The starting design was an 89-residue minibinder that lay with its first and third helices against a mostly loop-built surface of a cupin from Bacteroidota.

Target sequence: MFAKHSSEGYTEIIEGIRIKTLCYNDSVLMSEFLLEKGAILPEHSHPNIQTGYLIRGSIRLYINDIARELVPGDSWCIQKDLKHRAEILEDSVAIEVFSPMREDYLKYVYDFDIVNDSKEE

Starting binder: NVNLTPAERERTAQKIKELLARIQVLGQRMERAAREGSPEAKRAYEEYRAAAKEAFAELRAILDRVGHDPDFQRYVEAFELLGRRYGLN

Predicted starting complex, target first:
């Protein structure tokens, strides 16, 4: 499956936090987040393991109450069911991959290319 | 062409894309479960298939209403392909 870059298709899920689901299969899902300076990602948890990578900006990420300030090029891994939250220090862009694939994020799919998914090998 | 506002067209297209994506994922789960073949995998296969048929029926209902409209035609083709690929017709 391929997802072409676009400035379109983001959905605001919380004030100052927008998401677009980029690509996925039955095992993993990748989303891109646009994060406005001053936005707060409130504390939450989920059964999916989550890895992330900061493309641009600066965030303070709390994993199980341990804080780290992140800069572009930094990455993280959040184990299943660990509580986490974030404070957005500068306008930021992050990508995150969820495993197992995060079904509640399928509603944020912007593009659909079924033909490429028909590969058998 | 259907008589929908631009906002209604956007919401309808987004719901169609969500359902197509769900069917695609469930179909891949069915294929994986079929390859595993254990008693647990056979039960999971039937659960995935039932869920896929439900999503497929919901999508069919939407496309029966809007699928003749040029804005939605590519989704009809994807719907038909998934139906054939996973035996959901």

Helix 1 ran across the target's Tyr24–Ser27 stretch and residues from Met101 to Asp117, while helix 3 covered target Asp111, Phe112 and Ile114. However believable, all structures and binding effects here were computed, not measured.

## Candidate 1

Q14R/K17A/Q24F changed helix 1, where Gln14 and Lys17 had hydrogen-bonded to the target backbone at Lys107, Val109 and Tyr110, and Gln24 to target Tyr24 and Asp117. Predicted affinity rose, and this became the working design. Arg14 bonded to target Gly9 and Thr11, Ala17 met Asp111, and Phe24 nestled among Met1, Tyr24, Asn25, Phe112 and Ile114. A ring plausibly suited that largely nonpolar patch, though no edit was isolated.

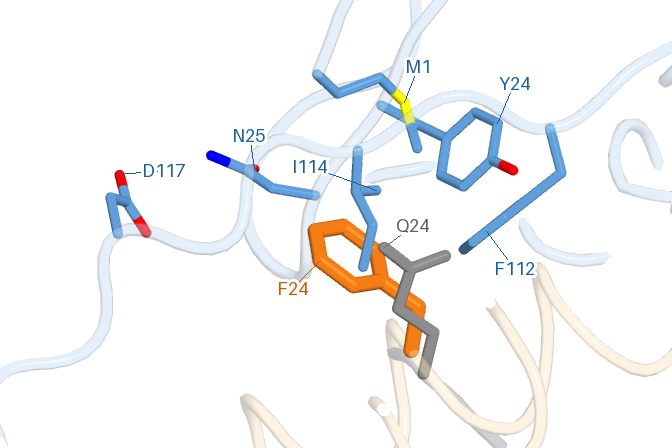
Q24F is shown with target Met1, Tyr24, Phe112 and Ile114, the old side chain gray, the new orange and the target blue. These views use one predicted model apiece and draw its polar contacts as dashes; some don't hold up in repeat predictions, and the text doesn't count them.

## Candidate 2

Before E18D/A21G/R32H, Glu18 lay against target Lys107, Ala21 against Tyr24, and Arg32 paired with Asp26. The modelled interaction became much weaker. The binder shifted and none of the replacements held a steady contact, perhaps because shorter side chains fell short and glycine loosened the helix.

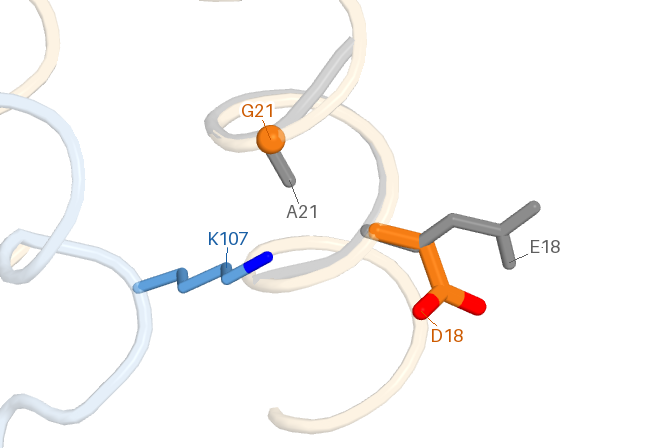
A21G and E18D appear with target Lys107, the old binder overlaid on the new pose.

## Candidate 3

L20Y/R22K/A78L replaced Leu20 and Ala78, both against target Phe112, and Arg22, against Leu106. It was far inferior by the score. No reliable placement emerged, so crowding around Phe112 was only a guess.

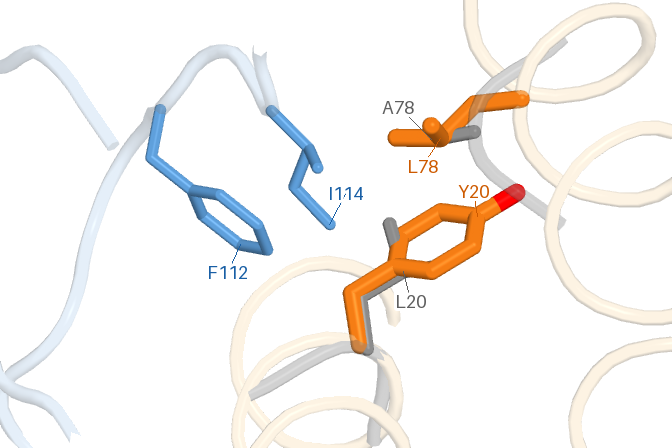
L20Y and A78L appear with target Phe112 and Ile114.

## Candidate 4

In V25I/Q28R/R74E, Val25 had touched target Tyr24, Asp26 and Met101, Gln28 had bonded to the Asp26 backbone, and Arg74 had paired with Asp111. Predicted affinity was lower. Ile25 kept its packing and Arg28 formed a salt bridge with target Asp26, but Glu74 found no partner. Placing an acid near target Asp111 may have outweighed any gain.

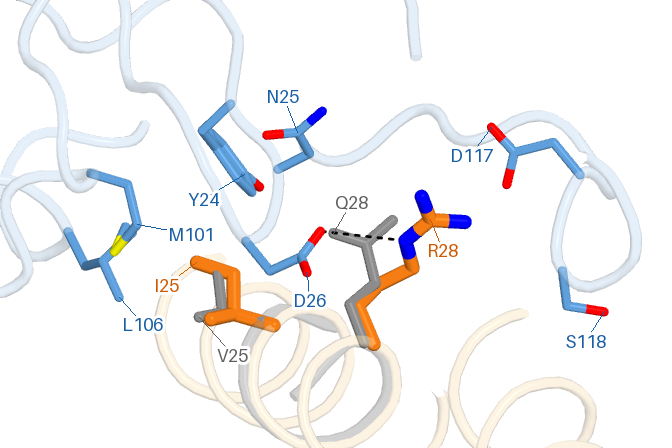
V25I and Q28R appear with target Tyr24, Asn25, Asp26 and Met101.

## Candidate 5

V25L/R29A/A78W altered Val25 by target Met101, Arg29, paired with Glu103, and Ala78 on Phe112. The modelled interaction weakened sharply. Leu25 and Trp78 reached more of the target, yet the salt bridge vanished and binder Phe24 left target Tyr24 and Asn25. The added bulk may have disturbed the fit.

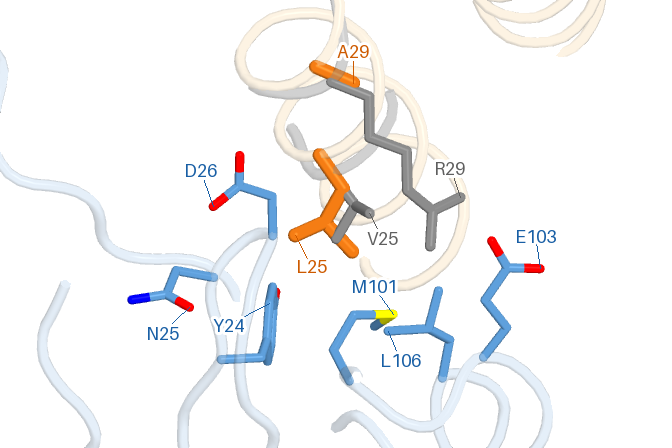
V25L and R29A appear with target Tyr24, Met101, Glu103 and Leu106.

## Candidate 6

E10D/Y75F/E80D involved peripheral residues: Glu10 grazed target Tyr110, Tyr75 grazed Tyr110–Phe112, and Glu80 had no lasting contact. Superior by the score, it became the working design. The contacts were essentially unchanged and did not explain the gain.

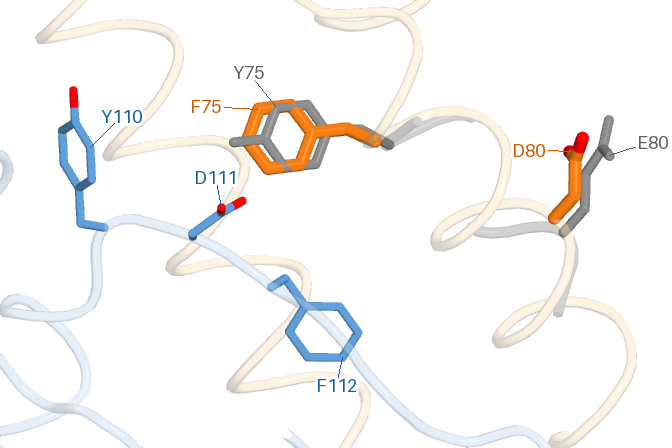
Y75F and E80D appear with target Tyr110, Asp111 and Phe112.

## Candidate 7

A13K lengthened a helix 1 residue that had only brushed target Tyr110. The modelled interaction grew stronger, and the edit joined the working design. Lys13 lay against Tyr110, probably because its long carbon chain could reach a ring that alanine hardly could. Binder Arg22 also settled against target Leu106.

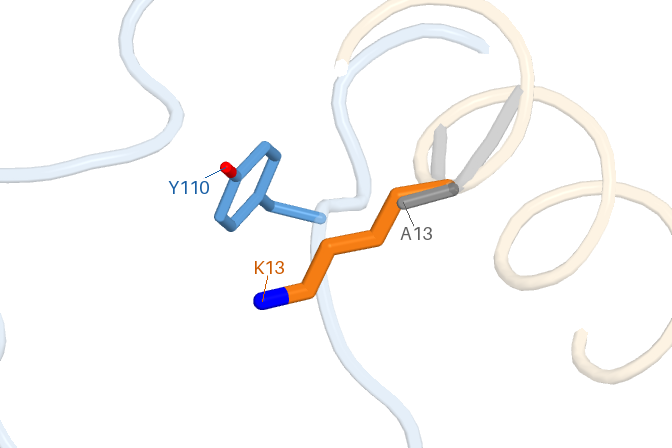
A13K appears with target Tyr110.

## Candidate 8

R14I/A78M/L82M replaced Arg14, hydrogen-bonded to target Gly9, Tyr10 and Thr11, along with Ala78 and Leu82 on Phe112. Predicted affinity was much lower. Ile14 retained only target Tyr110, Met78 stayed on Phe112, and Met82 kept just Ile114. Isoleucine's side chain cannot donate hydrogen bonds, a likely part of the loss.

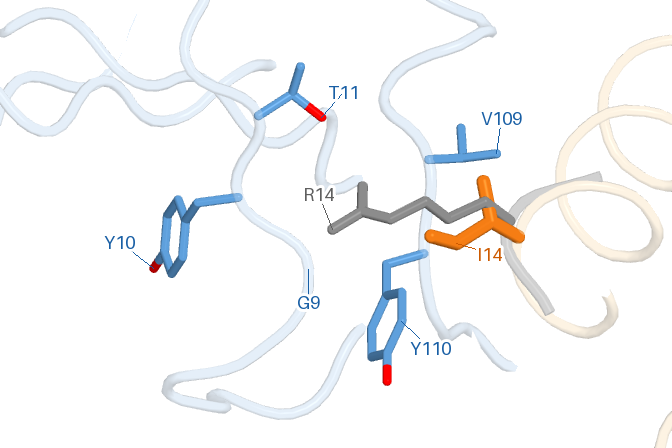
R14I appears with target Gly9, Tyr10, Thr11 and Tyr110.

## Candidate 9

Ahead of D10E/A17R/R74K, Asp10 bonded to target Tyr110, Ala17 sat on Val109–Asp111, and Arg74 paired with Asp111. The candidate was inferior by the score. Arg17 bonded to the target's Tyr110 backbone, but Glu10 and Lys74 disengaged and Arg14 lost its backbone bonds. Keeping the charges was apparently insufficient without the same geometry.

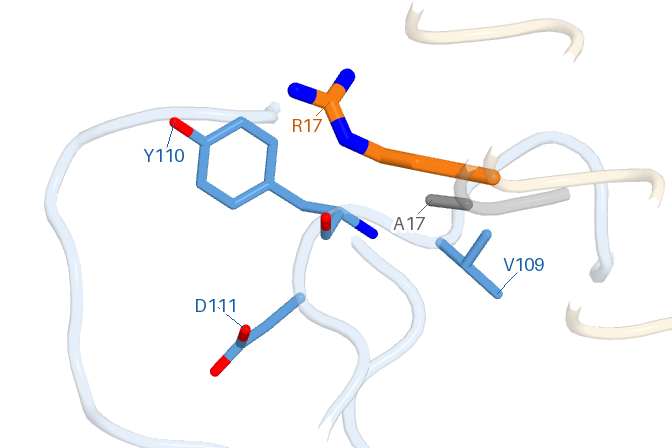
A17R appears with target Val109, Tyr110 and Asp111.

## Candidate 10

L20S/R22S/R74L exchanged the residues meeting target Phe112, Leu106 and Asp111, respectively. Predicted affinity fell steeply. Ser20 still touched Phe112, while Ser22 and Leu74 held nothing steadily. Reduced nonpolar cover and the missing salt bridge could both have contributed.

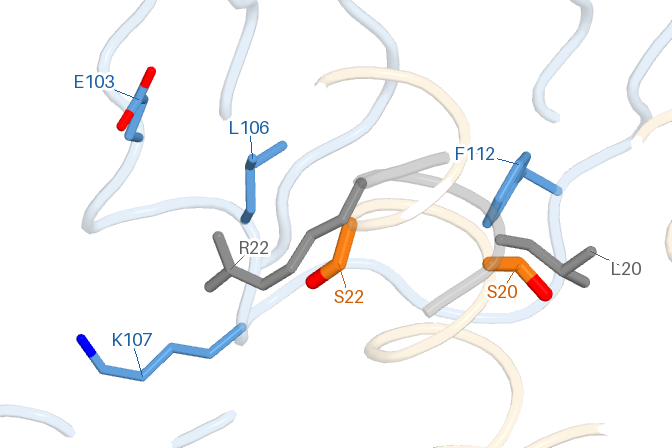
L20S and R22S appear with target Leu106 and Phe112.

## Candidate 11

R22Q changed only the helix 1 arginine resting on target Leu106. The modelled interaction got weaker. Gln22 merely skimmed Leu106, and binder Ala17, Phe24 and Leu81 also lost contacts. Arginine's reach, or its charge near target Glu103, may have steadied the helix.

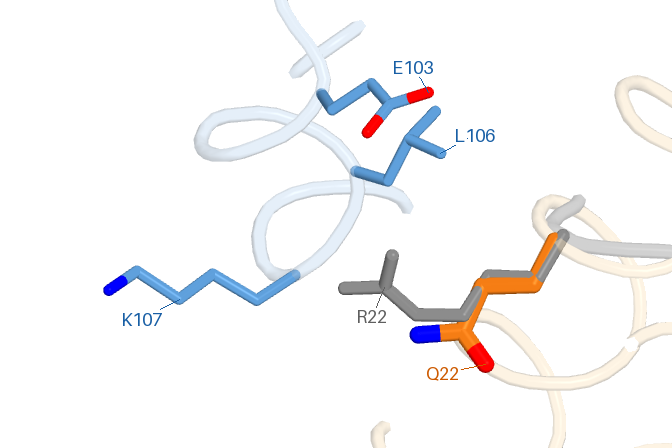
R22Q appears with target Glu103, Leu106 and Lys107.

## Candidate 12

F24G/A78T/R85K replaced Phe24 in its nonpolar patch, Ala78 on target Phe112, and Arg85, paired with Asp117. By the score it was far inferior. Gly24 lost contact, Thr78 met target Ile114 instead, and Lys85 only grazed Ser118. The vacated patch and broken salt bridge were likely costs.

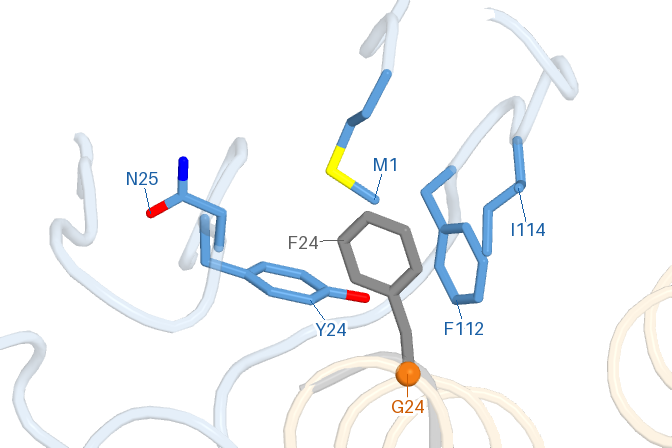
F24G appears with target Met1, Tyr24, Phe112 and Ile114.

## Candidate 13

With R14K/A17R/Q28G, the outgoing residues were Arg14 on target Gly9–Thr11, Ala17 on Val109–Asp111, and Gln28 on Asn25 and Asp26. Predicted affinity dropped. Arg17 gained a salt bridge to target Asp111, but Lys14 and Gly28 were left with glancing contacts. The new pair seemingly could not repay the lost hydrogen bonds.

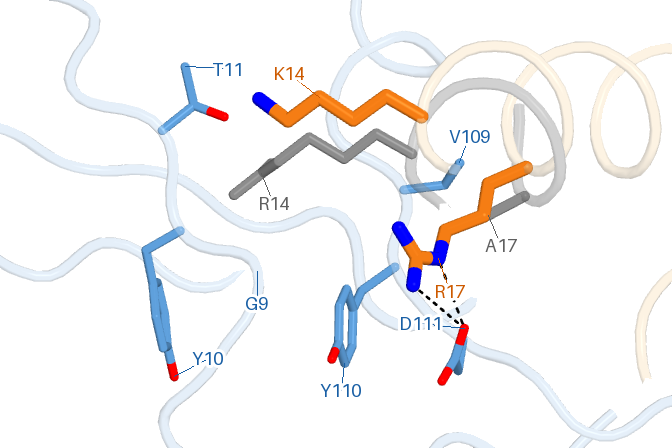
A17R and R14K appear with target Gly9, Thr11, Tyr110 and Asp111.

## Candidate 14

E18G/F24M/R74Q removed Glu18 from target Lys107, Phe24 from its patch, and Arg74 from Asp111. The modelled interaction was far weaker. Met24 kept the patch except target Asn25, Gln74 hydrogen-bonded to Asp111, and Gly18 made only faint contact. A flexible chain, a neutral partner and a helix glycine may each have cost something.

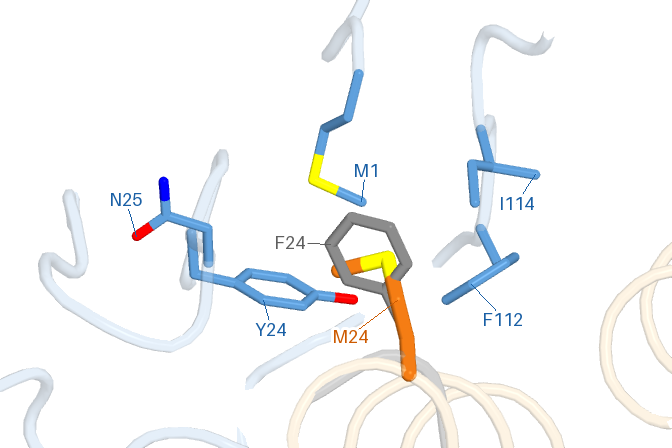
F24M appears with target Met1, Tyr24, Asn25, Phe112 and Ile114.

## Candidate 15

F24A/R29I/L82F changed Phe24 and Leu82, both on target Phe112 and Ile114, and Arg29, paired with Glu103. Predicted affinity was far lower. The binder shifted, with Ala24 out of contact and Ile29 just brushing target Asp26. Phe82 kept leucine's partners but apparently could not compensate.

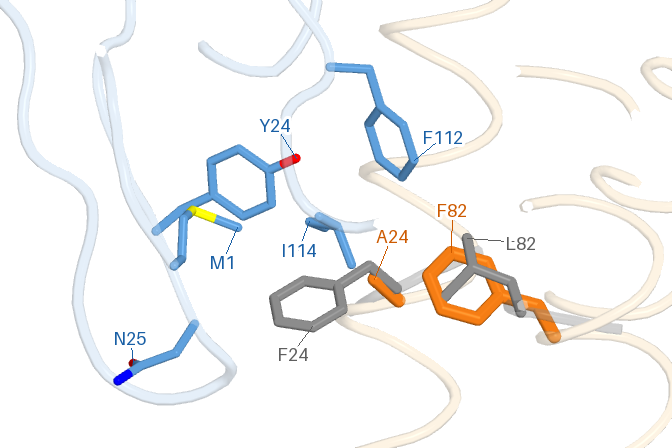
F24A and L82F appear with target Tyr24, Phe112 and Ile114.

## Candidate 16

Prior to A21N/F24W/R85Y, Ala21 fitted against target Tyr24 and Val109, Phe24 filled its patch, and Arg85 paired with Asp117. The result was greatly inferior by the score. The binder docked differently, with Trp24 and Tyr85 at target Glu103 and Asn21 bonded to Asp117. The larger residues may not have fitted the original arrangement.

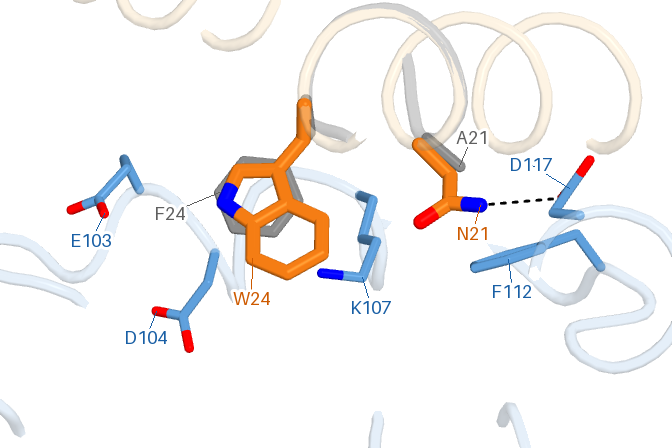
F24W and A21N appear with target Glu103, Asp104, Phe112 and Asp117, the old binder overlaid on the new pose.

## Candidate 17

D10L/F24E/Q28L replaced Asp10 and Gln28, hydrogen-bonded to target Tyr110 and Asp26, plus the patch-filling Phe24. The modelled interaction weakened greatly. Both leucines packed without those bonds, and Glu24 touched only target Phe112. A charge probably suited the nonpolar patch poorly.

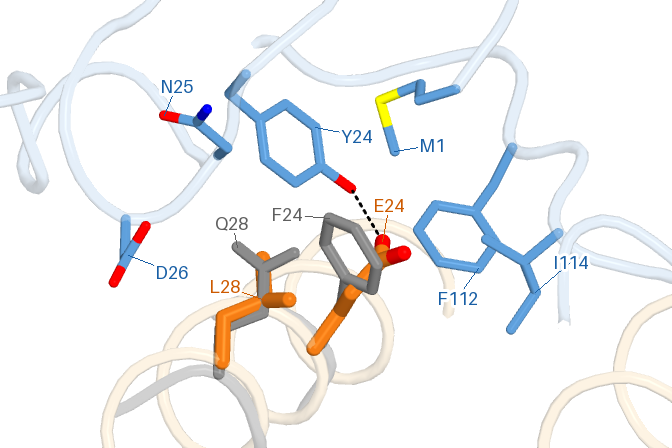
F24E and Q28L appear with target Tyr24, Asp26, Phe112 and Ile114.

## Candidate 18

F24L/Q28Y/R29S altered Phe24 in its patch, Gln28 on the target's Asp26 backbone, and Arg29 at Glu103. Predicted affinity declined heavily. Leu24 reached only target Phe112, Tyr28 packed without a hydrogen bond, and Ser29 formed no salt bridge. Hydrophobicity alone seemed insufficient at binder position 24.

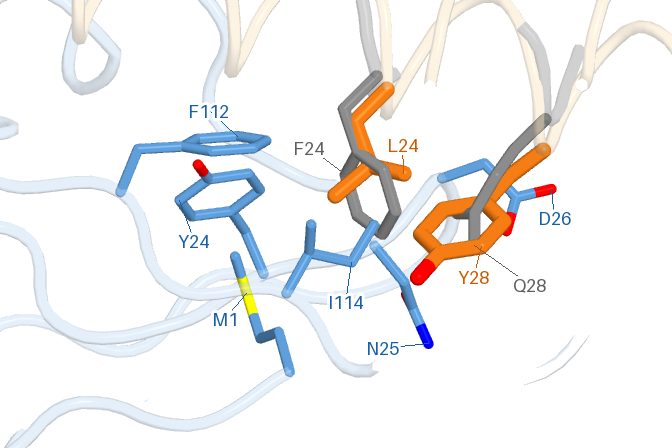
F24L and Q28Y appear with target Tyr24, Asn25, Asp26 and Phe112.

## Candidate 19

E18A/F24Y/R29L exchanged Glu18 on target Lys107, Phe24 in its patch, and Arg29 at Glu103. It proved inferior by the score. The binder's new Tyr24 kept most of the patch, Ala18 made only light contact, and Leu29 met target Asp26 instead of Glu103. The preserved ring may have limited the loss.

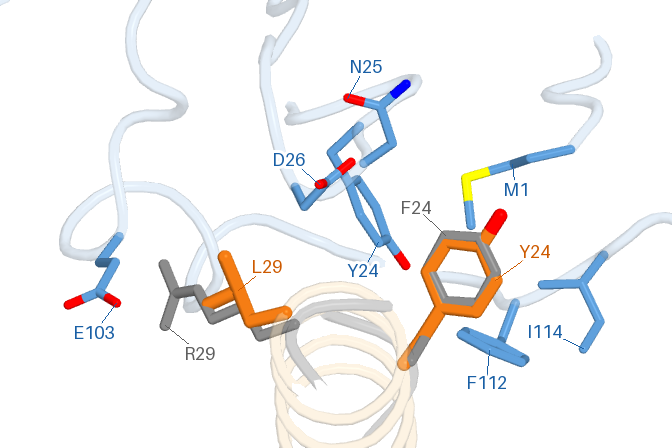
F24Y and R29L appear with target Tyr24, Asp26, Glu103 and Phe112.

## Overall best

Candidate 7, carrying E10D/A13K/Q14R/K17A/Q24F/Y75F/E80D, finished far superior to the start by the score, with a confidently predicted interface.

Final binder: NVNLTPAERDRTKRKIAELLARIFVLGQRMERAAREGSPEAKRAYEEYRAAAKEAFAELRAILDRVGHDPDFQRFVEAFDLLGRRYGLN

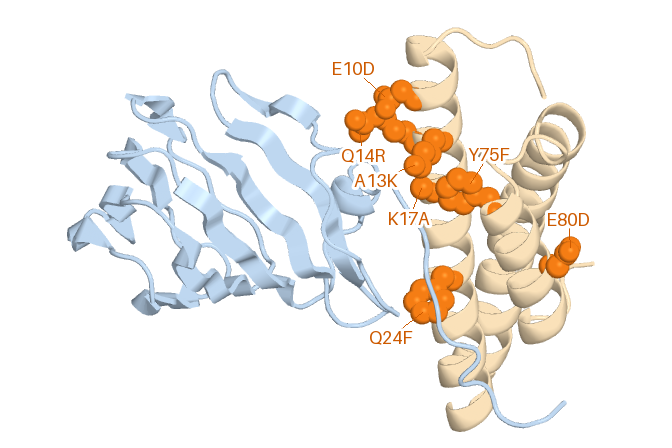
The final complex is shown with the target pale blue, the binder pale orange and the changed side chains as orange spheres.

## What the target wanted

The predictions favored phenylalanine at binder position 24, among target Met1, Tyr24, Phe112 and Ile114. Around it they favored alanine at 17, 21 and 78, valine at 25, and leucine at 20, 81 and 82. Long side chains suited binder positions 13 and 22, lysine on target Tyr110 and arginine on Leu106, the only preferences tested singly.

The favored polar contacts were binder Arg14 to target Gly9–Thr11, Asp10 to Tyr110, and Gln28 to the Asp26 backbone. Binder arginines 29, 32, 74 and 85 matched target Glu103, Asp26, Asp111 and Asp117, respectively.

The predictions argued against replacing these arginines, even with lysine, and against glycine in helix 1, extra bulk at the small positions, or a small, charged or oversized residue at 24. Most of those warnings came from combined edits, so individual blame remained uncertain.